# Minibinder variants against a rubrerythrin diiron-binding domain protein

The target is a rubrerythrin diiron-binding domain-containing protein from Eubacteriales.

Target sequence: MAYNVADIIEKAVNIAVRRRVVYQKIGQDKGDILSIKILTKVLNKEVNKTIEYYETLLNLVNDRDFEEIDFSIYDKISFLINDFNNRINTENVRNARELLNFSLEMEKAVYSLFLDIQGRFVKTGDDVRTNTYRILTDIIENKAKHIEMLEQLRE

Starting binder: SRLAAQADARGDLDDEDLWDILDDAFDSMPDDEFEVFLAFLMSFAARGDDDGEITEEAVEAFAESDDSPVVADLVELFRAYLRSKRR

This is the structural model for those sequences.
């Protein structure tokens, strides 16, 4: 069975879908707090844009032959994603500032995950000229922009 | 302003009315204005008091810091909401 960057992007979509469910639940449970209701709506709008962005990348990858990814990299990525999903805990989100901090931590975890994936993909200098590397870089830069925005709001 | 006009049409604004107006704005906003709108709402929600309530101070601080038409429209909406809450 051959794997490529599409398998990685599909896992990223799964993370985003889980985040959307998490934000929906927080908004339902704490919906009597207007700032949480507003912030969960805004955060879910961003998650939906992220899902659409990933689906655009999937169409690009599926329309072209992309480099195969070694199973050991794919296996490590699957483990890291499962570990990430198992750590989600919303019980301590009591106000908008805690929700913003939670969201920032989740974005940083995804950013770190994609940095680790890209680092494991690159075995030689030629790997940085591949379309797989460019897709991963695009995702990493997209996450860096979201993290920067969230950090500015925390101040 | 468009959001303020919607607020006036509803009379007294409760939390559900404010939510409905914001939700409709999310769906209709051009992409180039959306990032400003989003940054405002995230900053505004984060600046609420410890009870998570939206304060007059937060609205006026943001009104002084940003002069875009989208922010001005939002500021007028939240001012109308806060006036309704005082009644």
């Amino acid at each position: 069975m051959a794997y490529n960057v599409a398998d990685i992007i599909e896992k990223a979509v799964n993370i985003a879908v889980r985040r959307r469910v998490v934000y929906q639940k927080i908004g339902q449970d704490k919906g009597d707090i207007l700032s949480i209701k507003i912030l969960t709506k805004v955060l879910n709008k961003e998650v939906n844009k992220t899902i659409e962005y990933y689906e655009t990348l999937l169409n690009l990858v599926n329309d072209r032959d992309f480099e195969e990814i070694d199973f050991s990299i794919y296996d490590k990525i699957s483990f890291l994603i499962n570990d990430f999903n198992n750590r989600i805990n919303t019980e301590n989100v009591r106000n908008a500032r805690e929700l913003l901090n939670f969201s920032l931590e989740m974005e940083k975890a995804v950013y770190s995950l994609f940095l680790d994936i890209q680092g494991r993909f690159v075995k030689t200098g030629d790997d940085v000229r591949t379309n797989t590397y460019r897709i991963l870089t695009d995702i990493i830069e997209n996450k860096a922009k979201h993290i920067e925005m969230l950090e500015q709001l925390r101040e | 302003s468009r959001l303020a006009a919607q607020a006036d049409a509803r009379g007294d604004l409760d939390d559900e009315d404010l939510w409905d107006i914001l939700d409709d704005a999310f769906d209709s906003m051009p992409d180039d204005e959306f990032e400003v709108f989003l940054a405002f709402l995230m900053s505004f929600a984060a600046r609420g008091d410890d009870d998570g309530e939206i304060t007059e101070e937060a609205v006026e601080a943001f009104a002084e810091s940003d002069d875009s038409p989208v922010v001005a429209d939002l500021v007028e909406l939240f001012r109308a909401y806060l006036r309704s809450k005082r009644r």

All structures and binding outcomes here are computed predictions, and none has been checked by experiment.

## Helices 2 and 3 and the adjoining loop

Round 1 changes binder Phe26 to Trp and Asp51 to Val. Phe26, in helix 2, rests against target Lys41, Val42 and Lys45, while the loop residue Asp51 only grazes target Ile33. The variant is expected to be a weaker binder than its parent, the starting design. No reliable bound structure emerges, so neither substitution can be singled out.

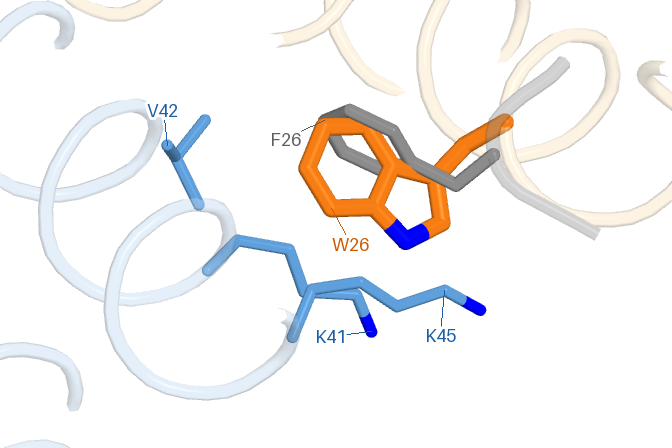
Phe26 to Trp beside target Lys41, Val42 and Lys45, with the old side chain gray, the new one orange and target residues blue. Each close-up shows one of several predicted models, with close polar atoms joined by dashes; the description keeps to bonds found in a majority of the models.

Round 2 changes Ala39 to Arg in binder helix 3, where the alanine just reaches target Leu153. Predicted binding is about the same, and the parent stays. The arginine lies against target Leu153, but binder Leu38 and Met42 shift their contacts, which may offset any gain.

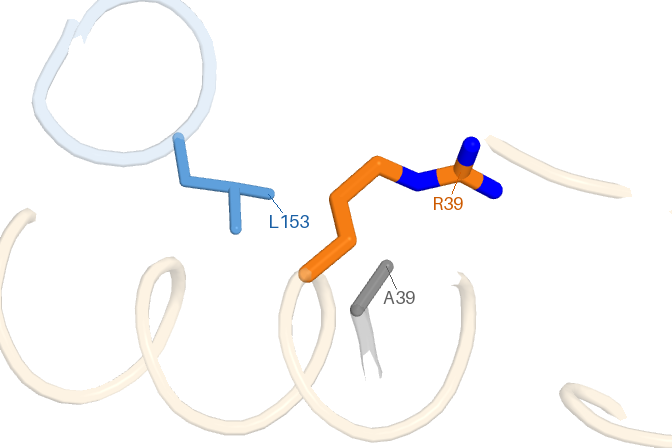
Ala39 to Arg beside target Leu153.

In round 3, the substitution is Leu18 to Tyr, at a helix 2 position that brushes target Leu34. A weaker binder is expected. The complex cannot be modelled with confidence, so there are no contacts to explain the result.

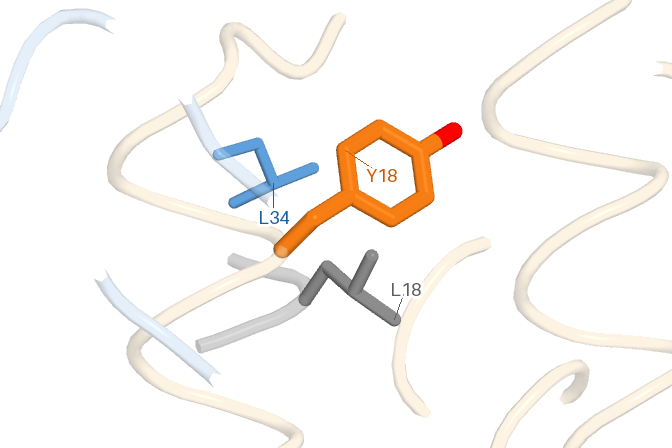
Leu18 to Tyr beside target Leu34.

Round 4 combines Phe26 to Met with Ala45 to Leu. Binder Phe26 covers target Lys41, Val42 and Lys45, and Ala45, in helix 3, has only glancing contact with target Ser35, Leu39 and Ala96. This variant is expected to be a stronger binder and becomes the parent. Met26 keeps the same three neighbours, though without a backbone hydrogen bond to target Lys45, and Leu45 settles against target Ser35, Ile38 and Leu39. Filling that largely hydrophobic space plausibly outweighs the loss of loop contacts at binder Gly52 and Ile54, but this round cannot separate the two substitutions.

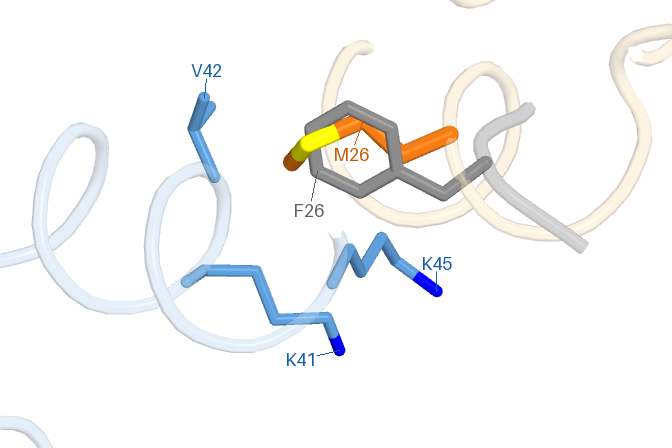
Phe26 to Met beside target Lys41, Val42 and Lys45.

## The target helix from Leu34 to Lys45

Round 5 changes binder Asp27 to Leu, replacing a residue that forms a salt bridge with target Lys45. The result is expected to be a weaker binder, and it is set aside. Leucine hardly reaches the lysine and cannot pair with its charge, which probably accounts for the loss.

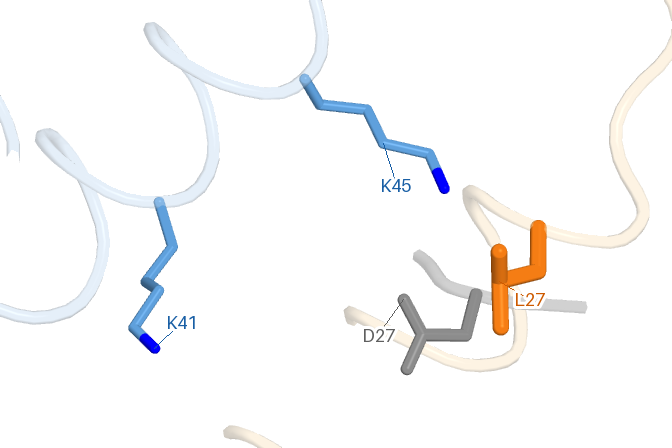
Asp27 to Leu beside target Lys41 and Lys45.

Round 6 applies Leu18 to Tyr to the current parent, in which the leucine still only skims target Leu34. Again the prediction is a weaker binder. The tyrosine finds no lasting partner, binder Asp15 leaves target Leu34, and binder Met26 leaves target Val42. The larger ring may disturb how helix 2 sits while adding nothing of its own.

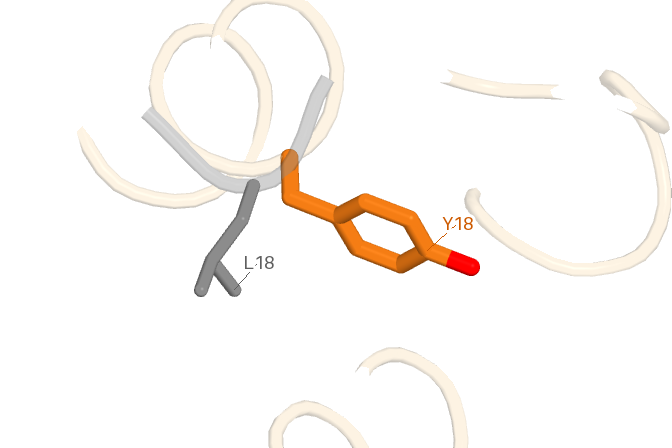
Leu18 to Tyr, with the old binder laid onto the new pose and no target residue close enough to draw.

Binder Asp23 to Ser, in round 7, replaces the salt-bridge partner of target Lys41. The variant is expected to bind about as well as the parent, which is retained. Serine hydrogen-bonds to the same lysine, and binder Asp27 takes over the salt bridge, so the two together appear to compensate.

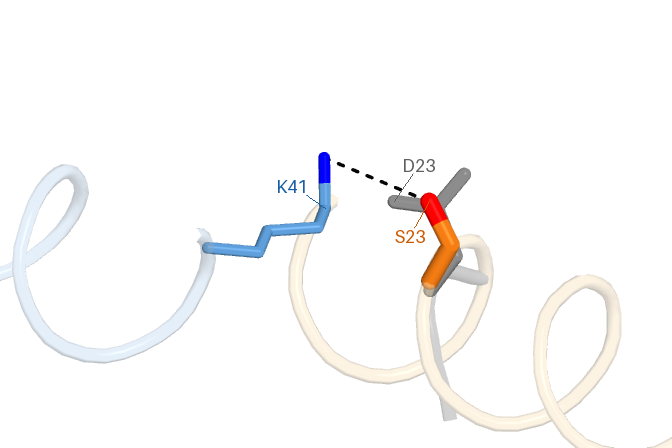
Asp23 to Ser beside target Lys41.

Round 8 pairs Asp15 to Ile with Leu45 to Pro. In the parent, Asp15 leans on target Leu34, and Leu45 on target Ser35, Ile38 and Leu39. The pair is expected to give a weaker binder, and no dependable pose is found. Proline lacks the backbone NH that a helix uses for hydrogen bonding and may distort helix 3, although Ile15 could also contribute.

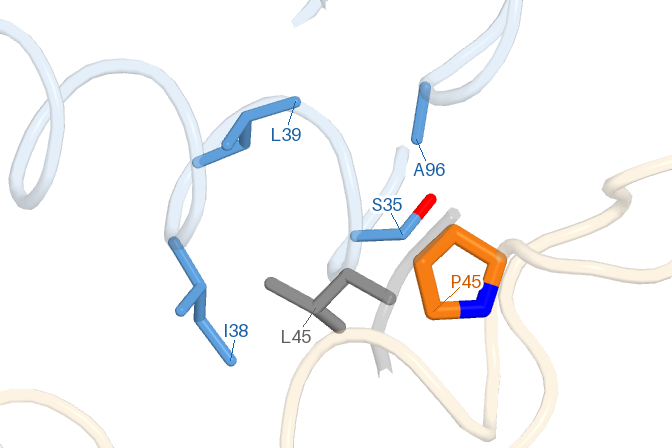
Leu45 to Pro beside target Ser35, Ile38, Leu39 and Ala96.

Round 9 changes Trp19 to Val in binder helix 2, where the indole spans target Lys37, Ile38 and Lys41. A far stronger binder is expected, and this design is the new parent. Valine keeps contact with both lysines. In the binder loop, Gly52 gains a backbone-to-backbone hydrogen bond with target Ser35, and Ile54 returns to target Leu34. The tryptophan may have been too bulky to let the rest of the surface seat closely.

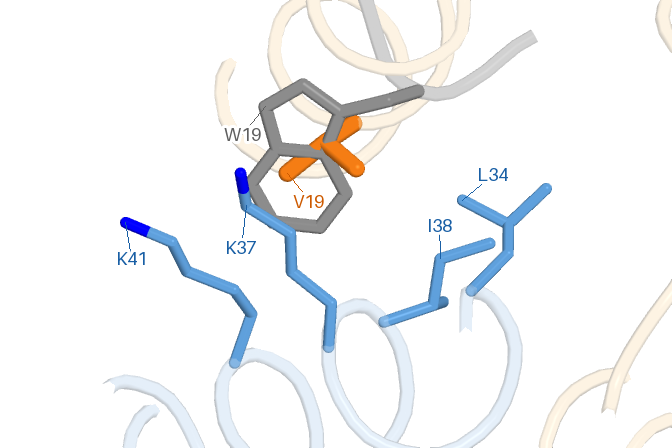
Trp19 to Val beside target Leu34, Lys37, Ile38 and Lys41.

Round 10 changes binder Asp27 to Tyr, again at the salt bridge with target Lys45. The variant is expected to be a weaker binder. Tyrosine does lie against the lysine, but the charge pair is gone, as is a second one between binder Asp23 and that lysine. Taken with the leucine variant, this suggests that position 27 contributes mainly through its negative charge.

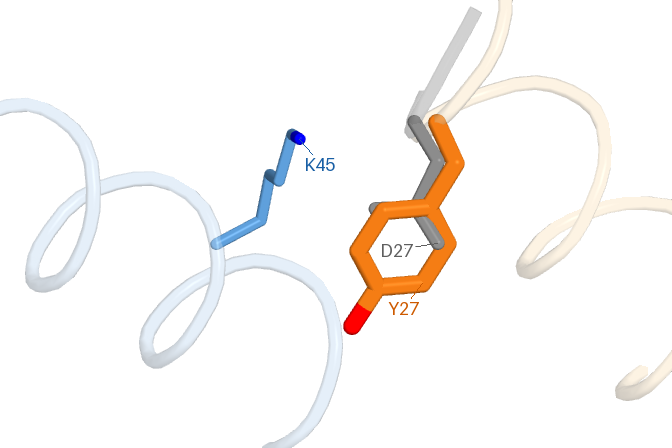
Asp27 to Tyr beside target Lys45.

## Helix 3 and the hydrophobic centre

Round 11 changes Arg47 to Pro late in binder helix 3, where the arginine lightly touches target Leu153 and Glu155. The prediction is a far weaker binder. Proline makes no steady target contact, and binder Leu41 and Met42 both come away from target Val42. Such a large effect from a peripheral residue points to a distorted helix more than to a lost side-chain contact.

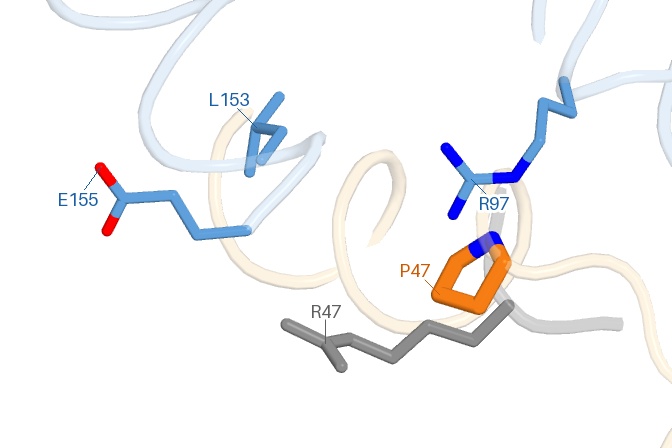
Arg47 to Pro beside target Arg97, Leu153 and Glu155.

Met26 to Phe, in round 12, restores the binder's starting residue where methionine meets target Val42 and Lys45. Expected binding is essentially unchanged, and the parent keeps Met26. Phenylalanine touches the same two residues. Their equivalence here suggests that Leu45 supplied the gain in round 4, although the background now also includes Val19.

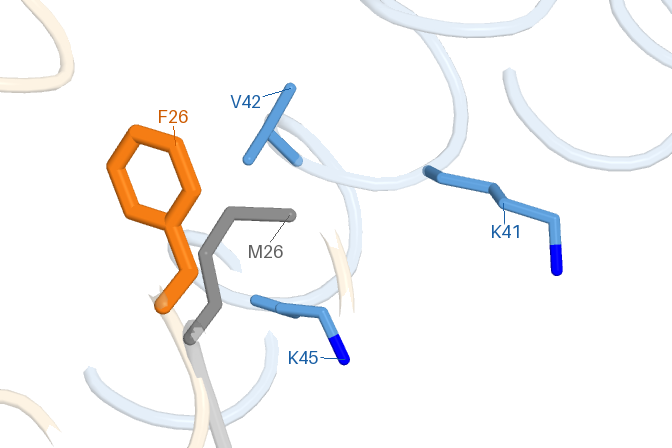
Met26 to Phe beside target Lys41, Val42 and Lys45.

Round 13 makes two binder substitutions, Leu41 to Phe and Leu45 to Gln. The first leucine sits on target Val42, and the second on target Ser35, Ile38 and Leu39. Together they are expected to make a far weaker binder. Phe41 spreads across target Ile38, Leu39 and Val42, while Gln45 touches only target Ser35 and Ala96. A polar amide probably suits this greasy patch poorly, and the ring may crowd binder Leu38 and Met42 off target Val42, but their shares cannot be separated.

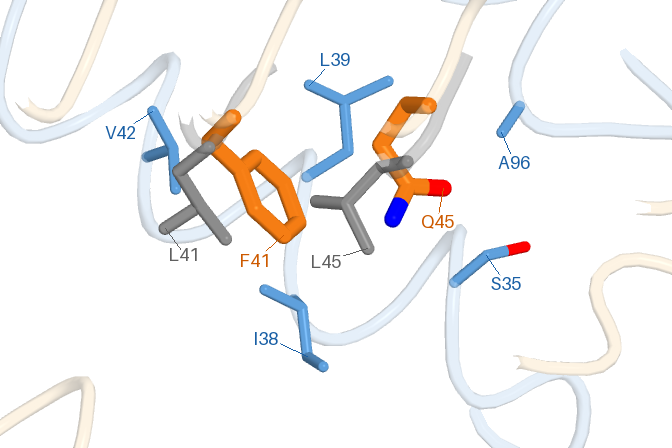
Leu45 to Gln and Leu41 to Phe beside target Ser35, Ile38, Leu39, Val42 and Ala96.

Round 14 changes binder Ser43 to Ala, at a position in marginal contact with target Leu153. The variant is expected to be a comparable binder and is not carried forward. Alanine's contact is just as faint, so the hydroxyl seems to matter little.

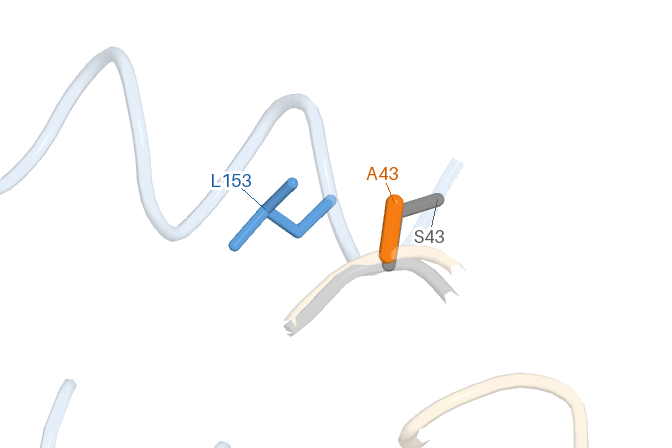
Ser43 to Ala beside target Leu153.

Round 15 joins Asp15 to Met with Leu45 to Val. Binder Asp15 contacts target Leu34, and Leu45 contacts target Ser35, Ile38 and Leu39. This design is expected to be a far weaker binder than the parent. Met15 adds a contact with target Lys37, but Val45 falls short of target Leu39, and binder Asp50 loses its hydrogen bond to target Asn95. Valine's shorter reach and lower helix propensity are plausible causes, though a cost from Met15 cannot be excluded.

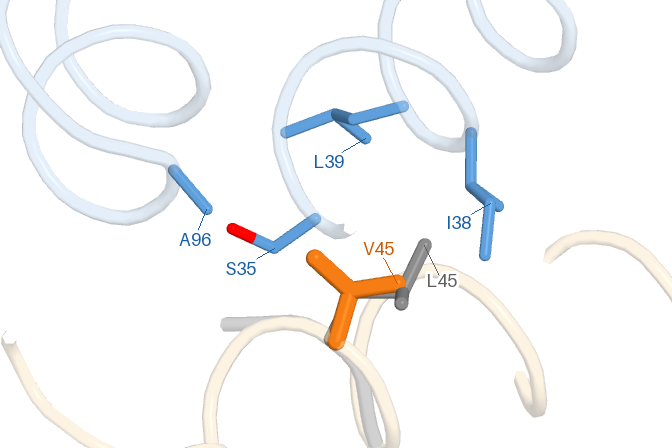
Leu45 to Val beside target Ser35, Ile38, Leu39 and Ala96.

Round 16 changes Leu38 to Ser in binder helix 3, where the leucine presses on target Val42 and Glu46. The variant is expected to be a stronger binder and takes over as parent. Serine scarcely touches either residue, and binder Glu35 no longer sits close to the like-charged target Glu46. Less bulk and less repulsion beside that carboxylate may help. However, the two glutamates also part in some variants predicted to be weaker, so the contacts give only a partial explanation.

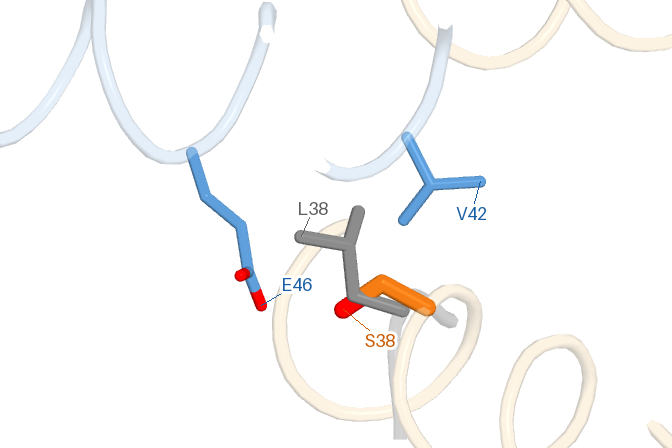
Leu38 to Ser beside target Val42 and Glu46.

Round 17 changes binder Leu41 to Tyr, where the leucine nestles against target Ile38 and Val42. A weaker binder is expected, so the leucine stays. Tyrosine trades target Val42 for Leu39. Binder Ser38 gains a hydrogen bond to target Glu46, but binder Asp23 and Asp27 both lose their salt bridges to target Lys45. An aromatic ring here seems to shift the neighbouring helix, a reading compatible with round 13.

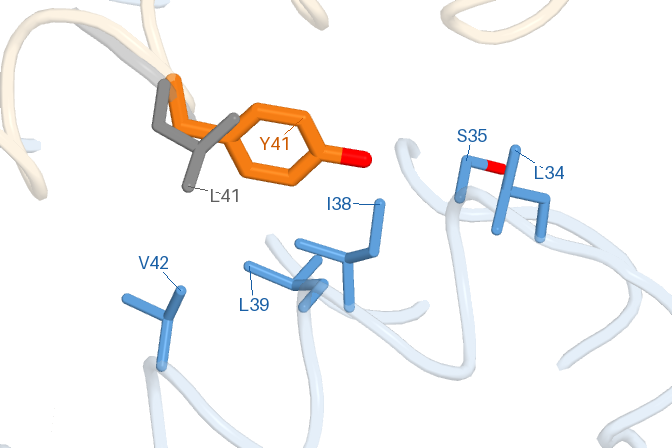
Leu41 to Tyr beside target Leu34, Ser35, Ile38, Leu39 and Val42.

## The whole interface

The best design is the one from round 16, which carries Trp19 to Val, Phe26 to Met, Leu38 to Ser and Ala45 to Leu. It is expected to be a far stronger binder than the start, and its interface is modelled with confidence.

Final binder: SRLAAQADARGDLDDEDLVDILDDAMDSMPDDEFEVFSAFLMSFLARGDDDGEITEEAVEAFAESDDSPVVADLVELFRAYLRSKRR

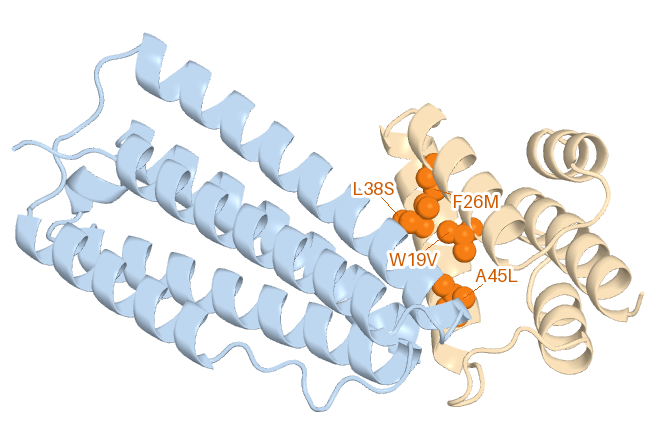
The final complex, with the target pale blue, the binder pale orange and side chains that differ from the start as orange spheres.

The predictions favor medium-sized hydrophobic side chains over target Ile38, Leu39 and Val42. Binder Leu22, Leu41, Met42 and Leu45 supply them, with Met42 also reaching target Met149 and Leu153. Binder position 26 accepts either Met or Phe.

Around this centre, the favored designs match the target's positive charges with acids. Binder Asp23 pairs with target Lys41 and Lys45, Asp27 with target Lys45, Asp31 with target Lys49, and Asp50 with target Arg97. Position 27 fares best as aspartate, whereas position 23 tolerates serine. The binder loop adds a backbone hydrogen bond from Gly52 to target Ser35 and places Ile54 on target Leu34.

Smaller side chains are favored at two binder positions: Val over Trp at 19, and Ser over Leu at 38. The predictions argue against tyrosine at 18, aromatic rings at 41 and proline late in helix 3. Every variant that replaces Leu45 is also expected to bind more weakly, although each carries a second substitution, so leucine remains the best-supported choice there.